The target was a 1,4-alpha-glucan branching enzyme from Flavobacteriaceae.

Target sequence: MNSDELKTTDNHTTIKNWVEARDGVPAMTEGIANTSMAGKMLRINFHNNKENLSNISWDVFFEIFDENNFQLLYDDRTIDGKKSNYYQFVKKGDL

Starting minibinder sequence: SEEYFDPEEGGLDEVDDDEDYSPEVARDIAERVKRALERLYPNYSVELFRESPHFYVVKLRLR

In silico complex, binder last:
Amino acid sequence: MNSDELKTTDNHTTIKNWVEARDGVPAMTEGIANTSMAGKMLRINFHNNKENLSNISWDVFFEIFDENNFQLLYDDRTIDGKKSNYYQFVKKGDL
Amino acid sequence: SEEYFDPEEGGLDEVDDDEDYSPEVARDIAERVKRALERLYPNYSVELFRESPHFYVVKLRLR
Repeated sequence: MNSDELKTTDNHTTIKNWVEARDGVPAMTEGIANTSMAGKMLRINFHNNKENLSNISWDVFFEIFDENNFQLLYDDRTIDGKKSNYYQFVKKGDL
Repeated sequence: SEEYFDPEEGGLDEVDDDEDYSPEVARDIAERVKRALERLYPNYSVELFRESPHFYVVKLRLR
């Protein structure tokens, strides 16, 4: 894998480290939640005030993350002196 | 735009609506997202559409 490309990981420690290095915390959006919708509500809160987010524990975050078979797709670069906050949750393929 | 991506839904994904990035950085991220999705979902073709200088949408179709 080219080290300059976006990265993927399902490793909890790697995810915590990346998020916390950017002053982020695990969160969820507001909404009508049930078990099947919990994955669609999972977020990382970087404190930009664009959404109504409720902060959650890492334990709750990873429970939902693992149950939904997610990986984090993320940008580990520093761009113009600022660490990139770009991320996306992606389902692991049945490869 | 903060939802998870699921290729089985023929998903569209919004790439970068953050005003802090220049149009060139937004495009660079969008192109990297396209390449990453091609690696993650090799059975899909990935098309990248530019809606505006800071807003890109990806579309996946099963090959």

All structures and effects on binding described here were computed, not measured.

The first mutant carried Leu40→Phe, in the binder's helix, where leucine rested against target Thr8. Introducing it left the predicted affinity essentially unchanged, and the starting design remained the incumbent. The ring lay against target Gln71, Val90 and Lys92 instead, while contacts with target Lys50 and Leu73 lapsed elsewhere. Gains and losses probably cancelled.

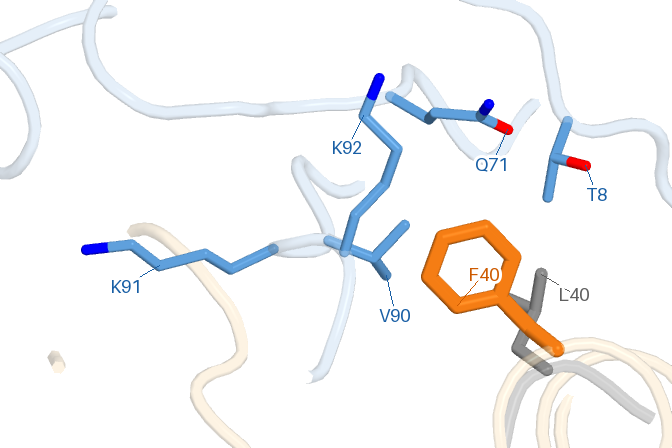
Leu40→Phe near target Thr8, Gln71, Val90 and Lys92, with the old side chain in gray, the new one in orange and target residues in blue. Throughout, dashed lines are the polar contacts of just the one model drawn; some don't hold up in repeat predictions, and the text doesn't count them.

Ala36→Leu enlarged a helix residue that touched target Leu73. Against the target, this mutant was predicted to perform far worse than the incumbent. No reliable bound structure emerged. The helix probably lay so close to the target here that a methyl group fitted and a leucine did not.

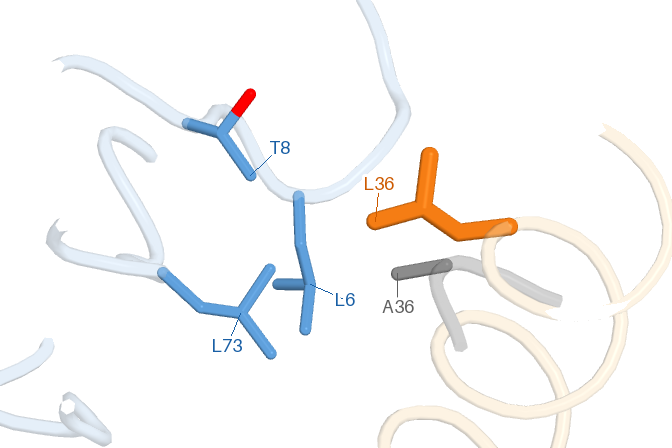
Ala36→Leu, laid onto the earlier design's pose, with target Leu6, Thr8 and Leu73.

Val33→Ile added one carbon to a helix side chain lying against target Leu6 and Tyr86. Modelled binding deteriorated sharply, and the binder could not be placed with confidence. So large a response to so small a change suggested a tight fit around the valine.

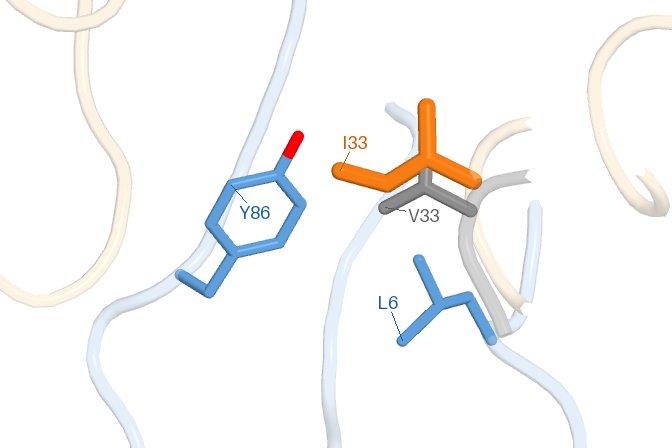
Val33→Ile beside target Leu6 and Tyr86.

Tyr41→Thr altered a binder loop residue that formed a hydrogen bond to the backbone of target Lys91. With threonine in place, the binder was expected to bind far more weakly. Its position on the target became uncertain. Threonine retained a hydroxyl but lacked the ring's reach and bulk, which may have mattered more than the bond itself.

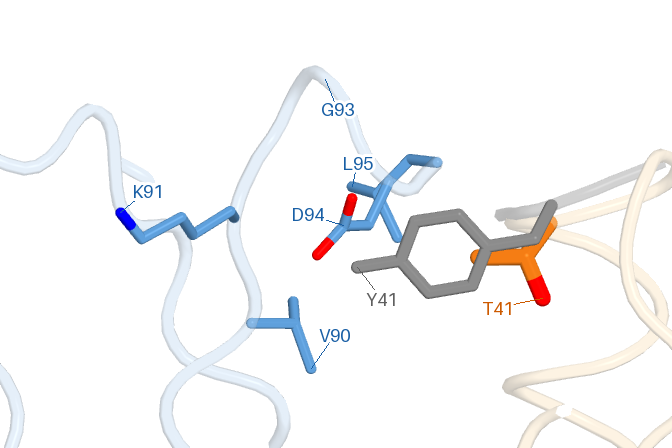
Tyr41→Thr with target Val90, Lys91, Gly93, Asp94 and Leu95.

Glu2→Asn removed a negative charge near the binder's amino terminus, from a residue with no lasting target contact. The mutation increased the predicted affinity, and this mutant became the incumbent. Asn2 found no steady partner either, although binder Asp6 now leaned on target Lys91. The contacts did not readily explain the gain, which may have come from a shift in the terminal loop.

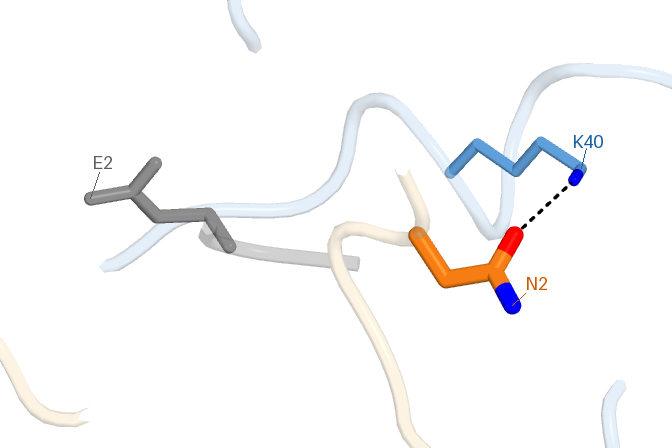
Glu2→Asn near target Lys40, with the old binder laid onto the new pose.

Ala36→Ile returned to the helix alanine facing target Leu73. The mutant performed far worse than the incumbent in the prediction and had no dependable binding geometry. Since leucine and isoleucine branch differently yet fared alike, size was the likely obstacle.

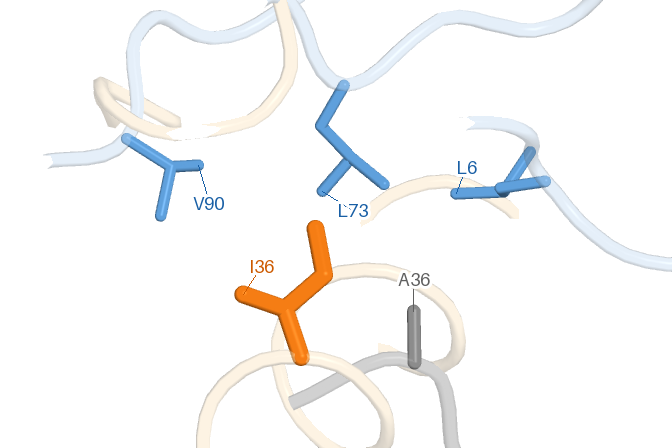
Ala36→Ile, superposed on the earlier design's pose, with target Leu6, Leu73 and Val90.

Arg32→Tyr replaced a helix arginine that made both a salt bridge to target Asp4 and a hydrogen bond to its backbone. The arginine also touched target Leu6 and the like-charged Arg77. Computed binding fell steeply, leaving no credible complex. Any relief of repulsion from Arg77 was apparently outweighed by the loss of a long, flexible cation able to pair with an acid.

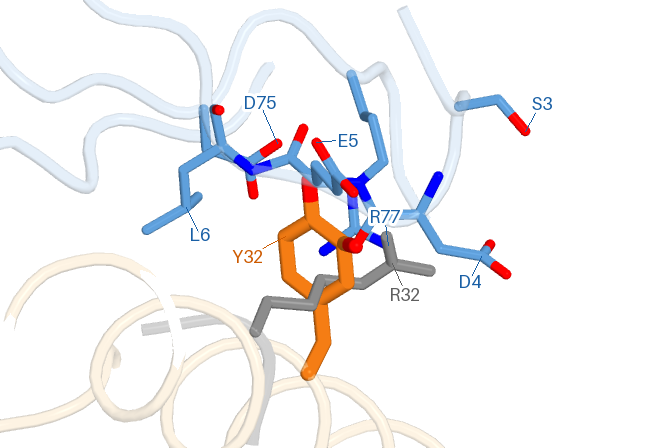
Arg32→Tyr among target Asp4, Leu6, Asp75 and Arg77.

Leu40→Ser put a small polar group where the binder's helix met target Thr8. With this change, the binder was expected to bind much less well, and its placement was unresolved. Phenylalanine had been tolerated here, so the position seemed to need nonpolar bulk more than one exact shape.

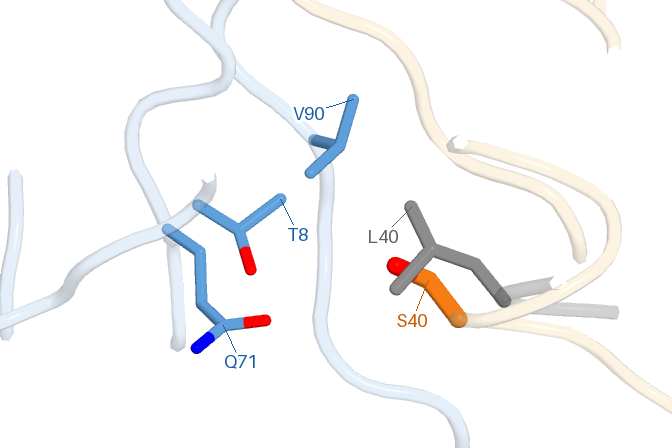
Leu40→Ser with target Thr8, Gln71 and Val90.

Ile29→Tyr changed a helix residue that lay against target Tyr86. Introducing it decreased the predicted affinity. The tyrosine kept that contact, reached target Leu6, and formed hydrogen bonds to target Gln88 and the Tyr87 backbone. Nearby, binder Arg32 lost its packing against target Asp4 and paired with Asp75, while binder Arg39 replaced Arg35 as the partner of target Glu5. The larger ring may have displaced the helix at a cost that its new bonds did not repay.

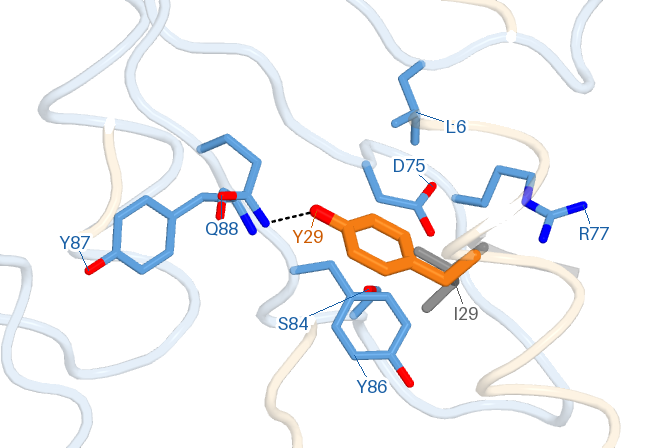
Ile29→Tyr with target Leu6, Tyr86, Tyr87 and Gln88.

Phe5→Leu affected a binder loop residue whose main chain was hydrogen-bonded to that of target Phe89 and Lys91. The mutant was predicted to perform on par with the incumbent and was not retained. Leu5 kept the bond to Phe89, lost the one to Lys91 and touched target Val90. Recognition through the backbone probably left some freedom in the side chain.

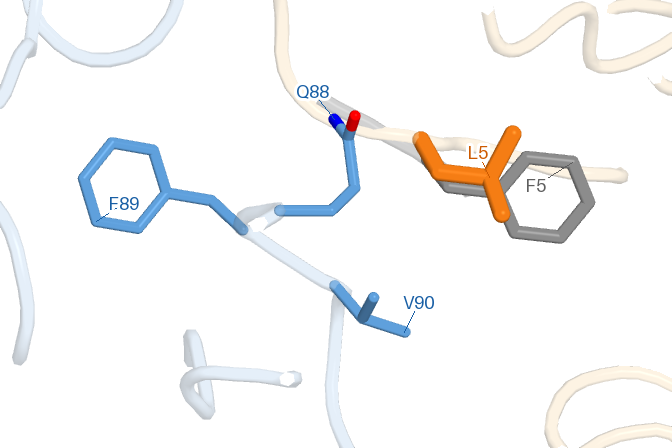
Phe5→Leu alongside target Gln88, Phe89 and Val90.

Arg35→Lys exchanged one cation for another where the binder's helix formed a salt bridge with target Glu5. Modelled binding deteriorated greatly, with no trustworthy arrangement of the two chains. Charge alone was apparently insufficient: lysine is shorter and lacks the flat guanidinium group that can engage both oxygens of a carboxylate.

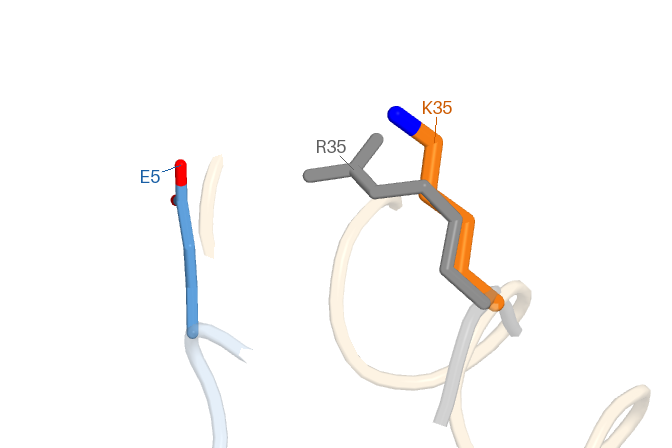
Arg35→Lys and target Glu5.

Asp13→Met, in the binder's first strand, replaced a hydrogen-bonding partner of target Gln88. With methionine in place, the binder was expected to bind better, and the mutation was carried forward. Met13 lay against the same glutamine. Binder Glu3 and Asp18 gained contacts with target Phe89 and Lys50 respectively, while salt bridges to target Lys82 and Arg77 and a contact with Ile79 disappeared. A flexible nonpolar chain may have covered Gln88 more cheaply than a carboxylate, which is costly to strip of water.

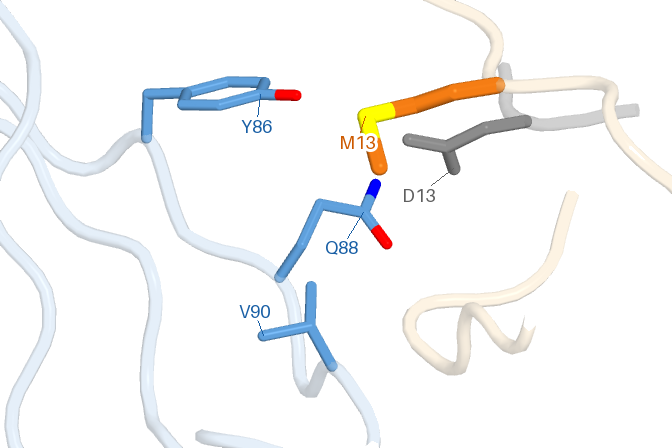
Asp13→Met with target Tyr86, Gln88 and Val90.

Val33→Met lengthened the helix residue in contact with target Leu6 and Tyr86. The substitution lowered the predicted affinity. Methionine kept both neighbours and added target Leu73, but binder Asp18 and Asp20 lost polar interactions with target Lys50. An unbranched chain could presumably adapt to a cramped site better than isoleucine had, though still less well than the smaller valine.

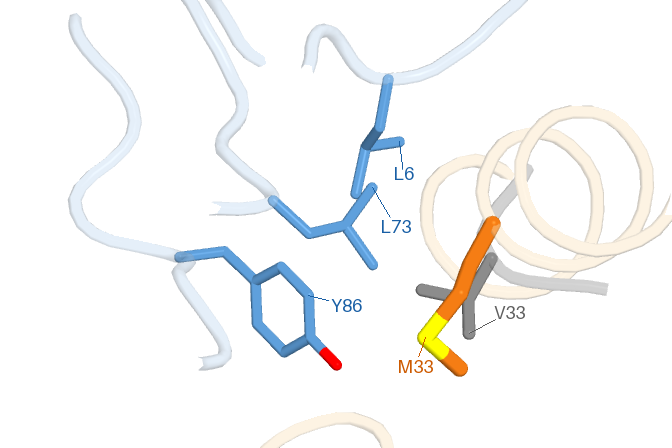
Val33→Met with target Leu6, Leu73 and Tyr86.

Leu62→Arg lay in the binder's third strand, at a position with no persistent target contact. The mutant was predicted to outperform the incumbent and took its place. Arg62 also stayed clear of the target, but the binder's amino terminus rearranged: Asn2 engaged target Tyr87, and Glu3 left target Arg43, Tyr87 and Phe89 for Lys40. The effect was presumably indirect, and the contacts did not reveal its cause.

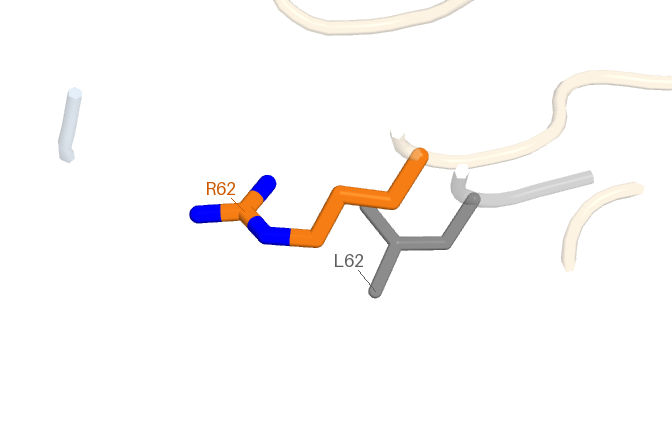
Leu62→Arg, with no target residue near enough to be drawn.

Glu3→Gln neutralized a binder loop residue that formed a salt bridge with target Lys40 and a backbone hydrogen bond to target Gln88. Computed binding weakened relative to the incumbent. Gln3 kept the hydrogen bond but moved to target Arg43, Tyr87 and Phe89. Binder Asn2 lost its bond to target Tyr87, and binder Tyr4 lost contact with target Gly39 and Phe89. The charge pair had probably held the loop in a position that suited these neighbours.

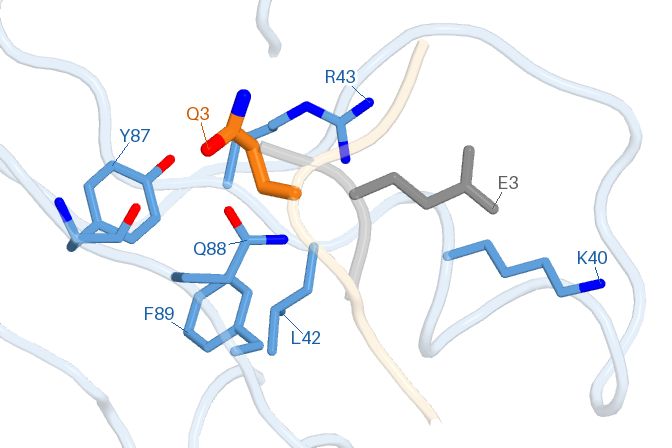
Glu3→Gln among target Lys40, Arg43, Tyr87, Gln88 and Phe89.

Asp17→Ile changed a binder loop residue that had no stable target partner in the incumbent. With isoleucine there, the binder was expected to bind more tightly, and it became the new incumbent. Ile17 only grazed target Tyr86, but binder Asp18 and Tyr21 formed hydrogen bonds to target Asn85. Binder Leu40 lost a contact with target Val90, and binder Tyr41 its bond to target Lys91. The benefit probably came from a repositioned loop more than from the isoleucine's own contact.

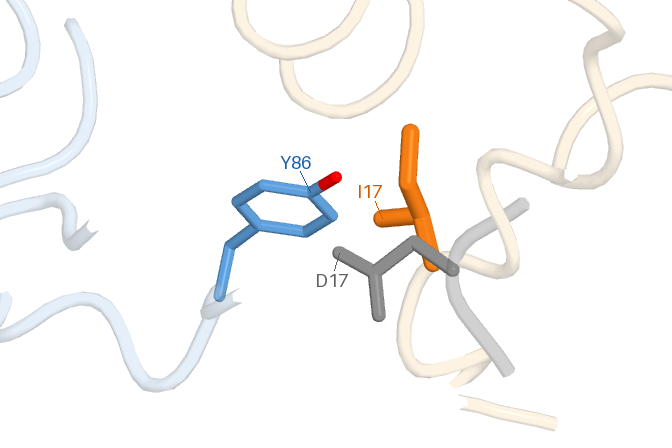
Asp17→Ile and target Tyr86.

Val15→Tyr enlarged a residue of the binder's first strand that rested on target Tyr86. Introducing it greatly decreased the predicted affinity. The tyrosine still touched Tyr86, and binder Tyr41 regained its bond to target Lys91, but binder Asp18 and Tyr21 lost hydrogen bonds to target Asn85. The bulky ring may have pushed the adjoining loop out of place.

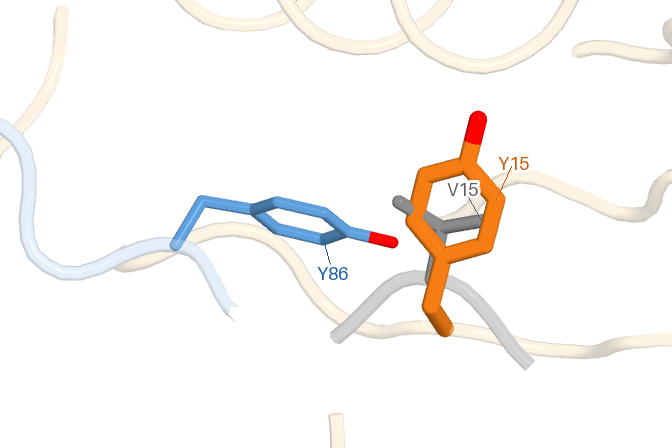
Val15→Tyr and target Tyr86.

The best design of the series carried Glu2→Asn + Asp13→Met + Asp17→Ile + Leu62→Arg. It was predicted to bind far better than the starting design, through a confidently modelled interface.

Final sequence: SNEYFDPEEGGLMEVDIDEDYSPEVARDIAERVKRALERLYPNYSVELFRESPHFYVVKLRRR

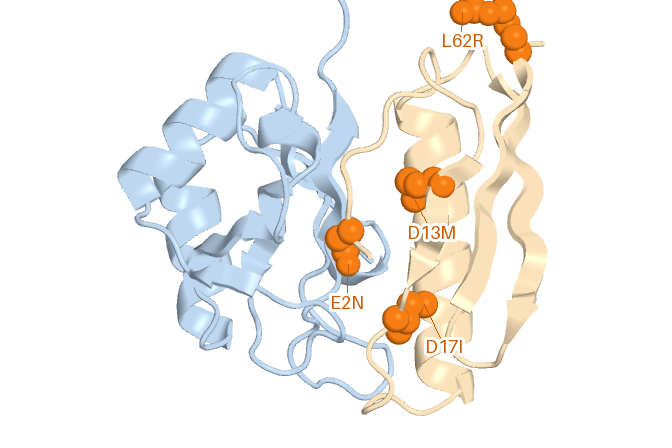
The whole final complex, with the target in pale blue, the binder in pale orange and the side chains that differ from the start as orange spheres.

Taken together, the predictions favored a binder whose terminal loop ran along the target from Tyr87 to Lys91. On the binder, this meant asparagine rather than glutamate at position 2, an acid at position 3 for target Lys40, and backbone pairing at position 5, where phenylalanine and leucine both served. Binder Tyr4, although never varied, made broad contact with target Gly39, Lys40, Phe70, Phe89 and Lys91. Further along, the predictions favored Met13 over an acid against target Gln88, a compact Val15 on target Tyr86, and Ile17 in the loop that presented Asp18 and Tyr21 to target Asn85. Arginine was preferred to leucine at binder position 62, for no evident reason.

On the binder's helix, the preference was for closely fitted nonpolar side chains: Ile29 and Val33 against target Tyr86, alanine at position 36, and leucine or phenylalanine at position 40. Arginines suited the acidic edge of this surface, with Arg32 paired to target Asp75 and Arg39 to target Glu5 in the final model. Binder Arg35 and Tyr41 also appeared worth keeping, although neither retained a steady contact there. The predictions disfavored extra bulk at binder positions 15, 29, 33 and 36, small polar residues at 40 and 41, and loss of the charge at 3 or 32. Additional contacts were no assurance of better predicted binding when they disturbed those already in place.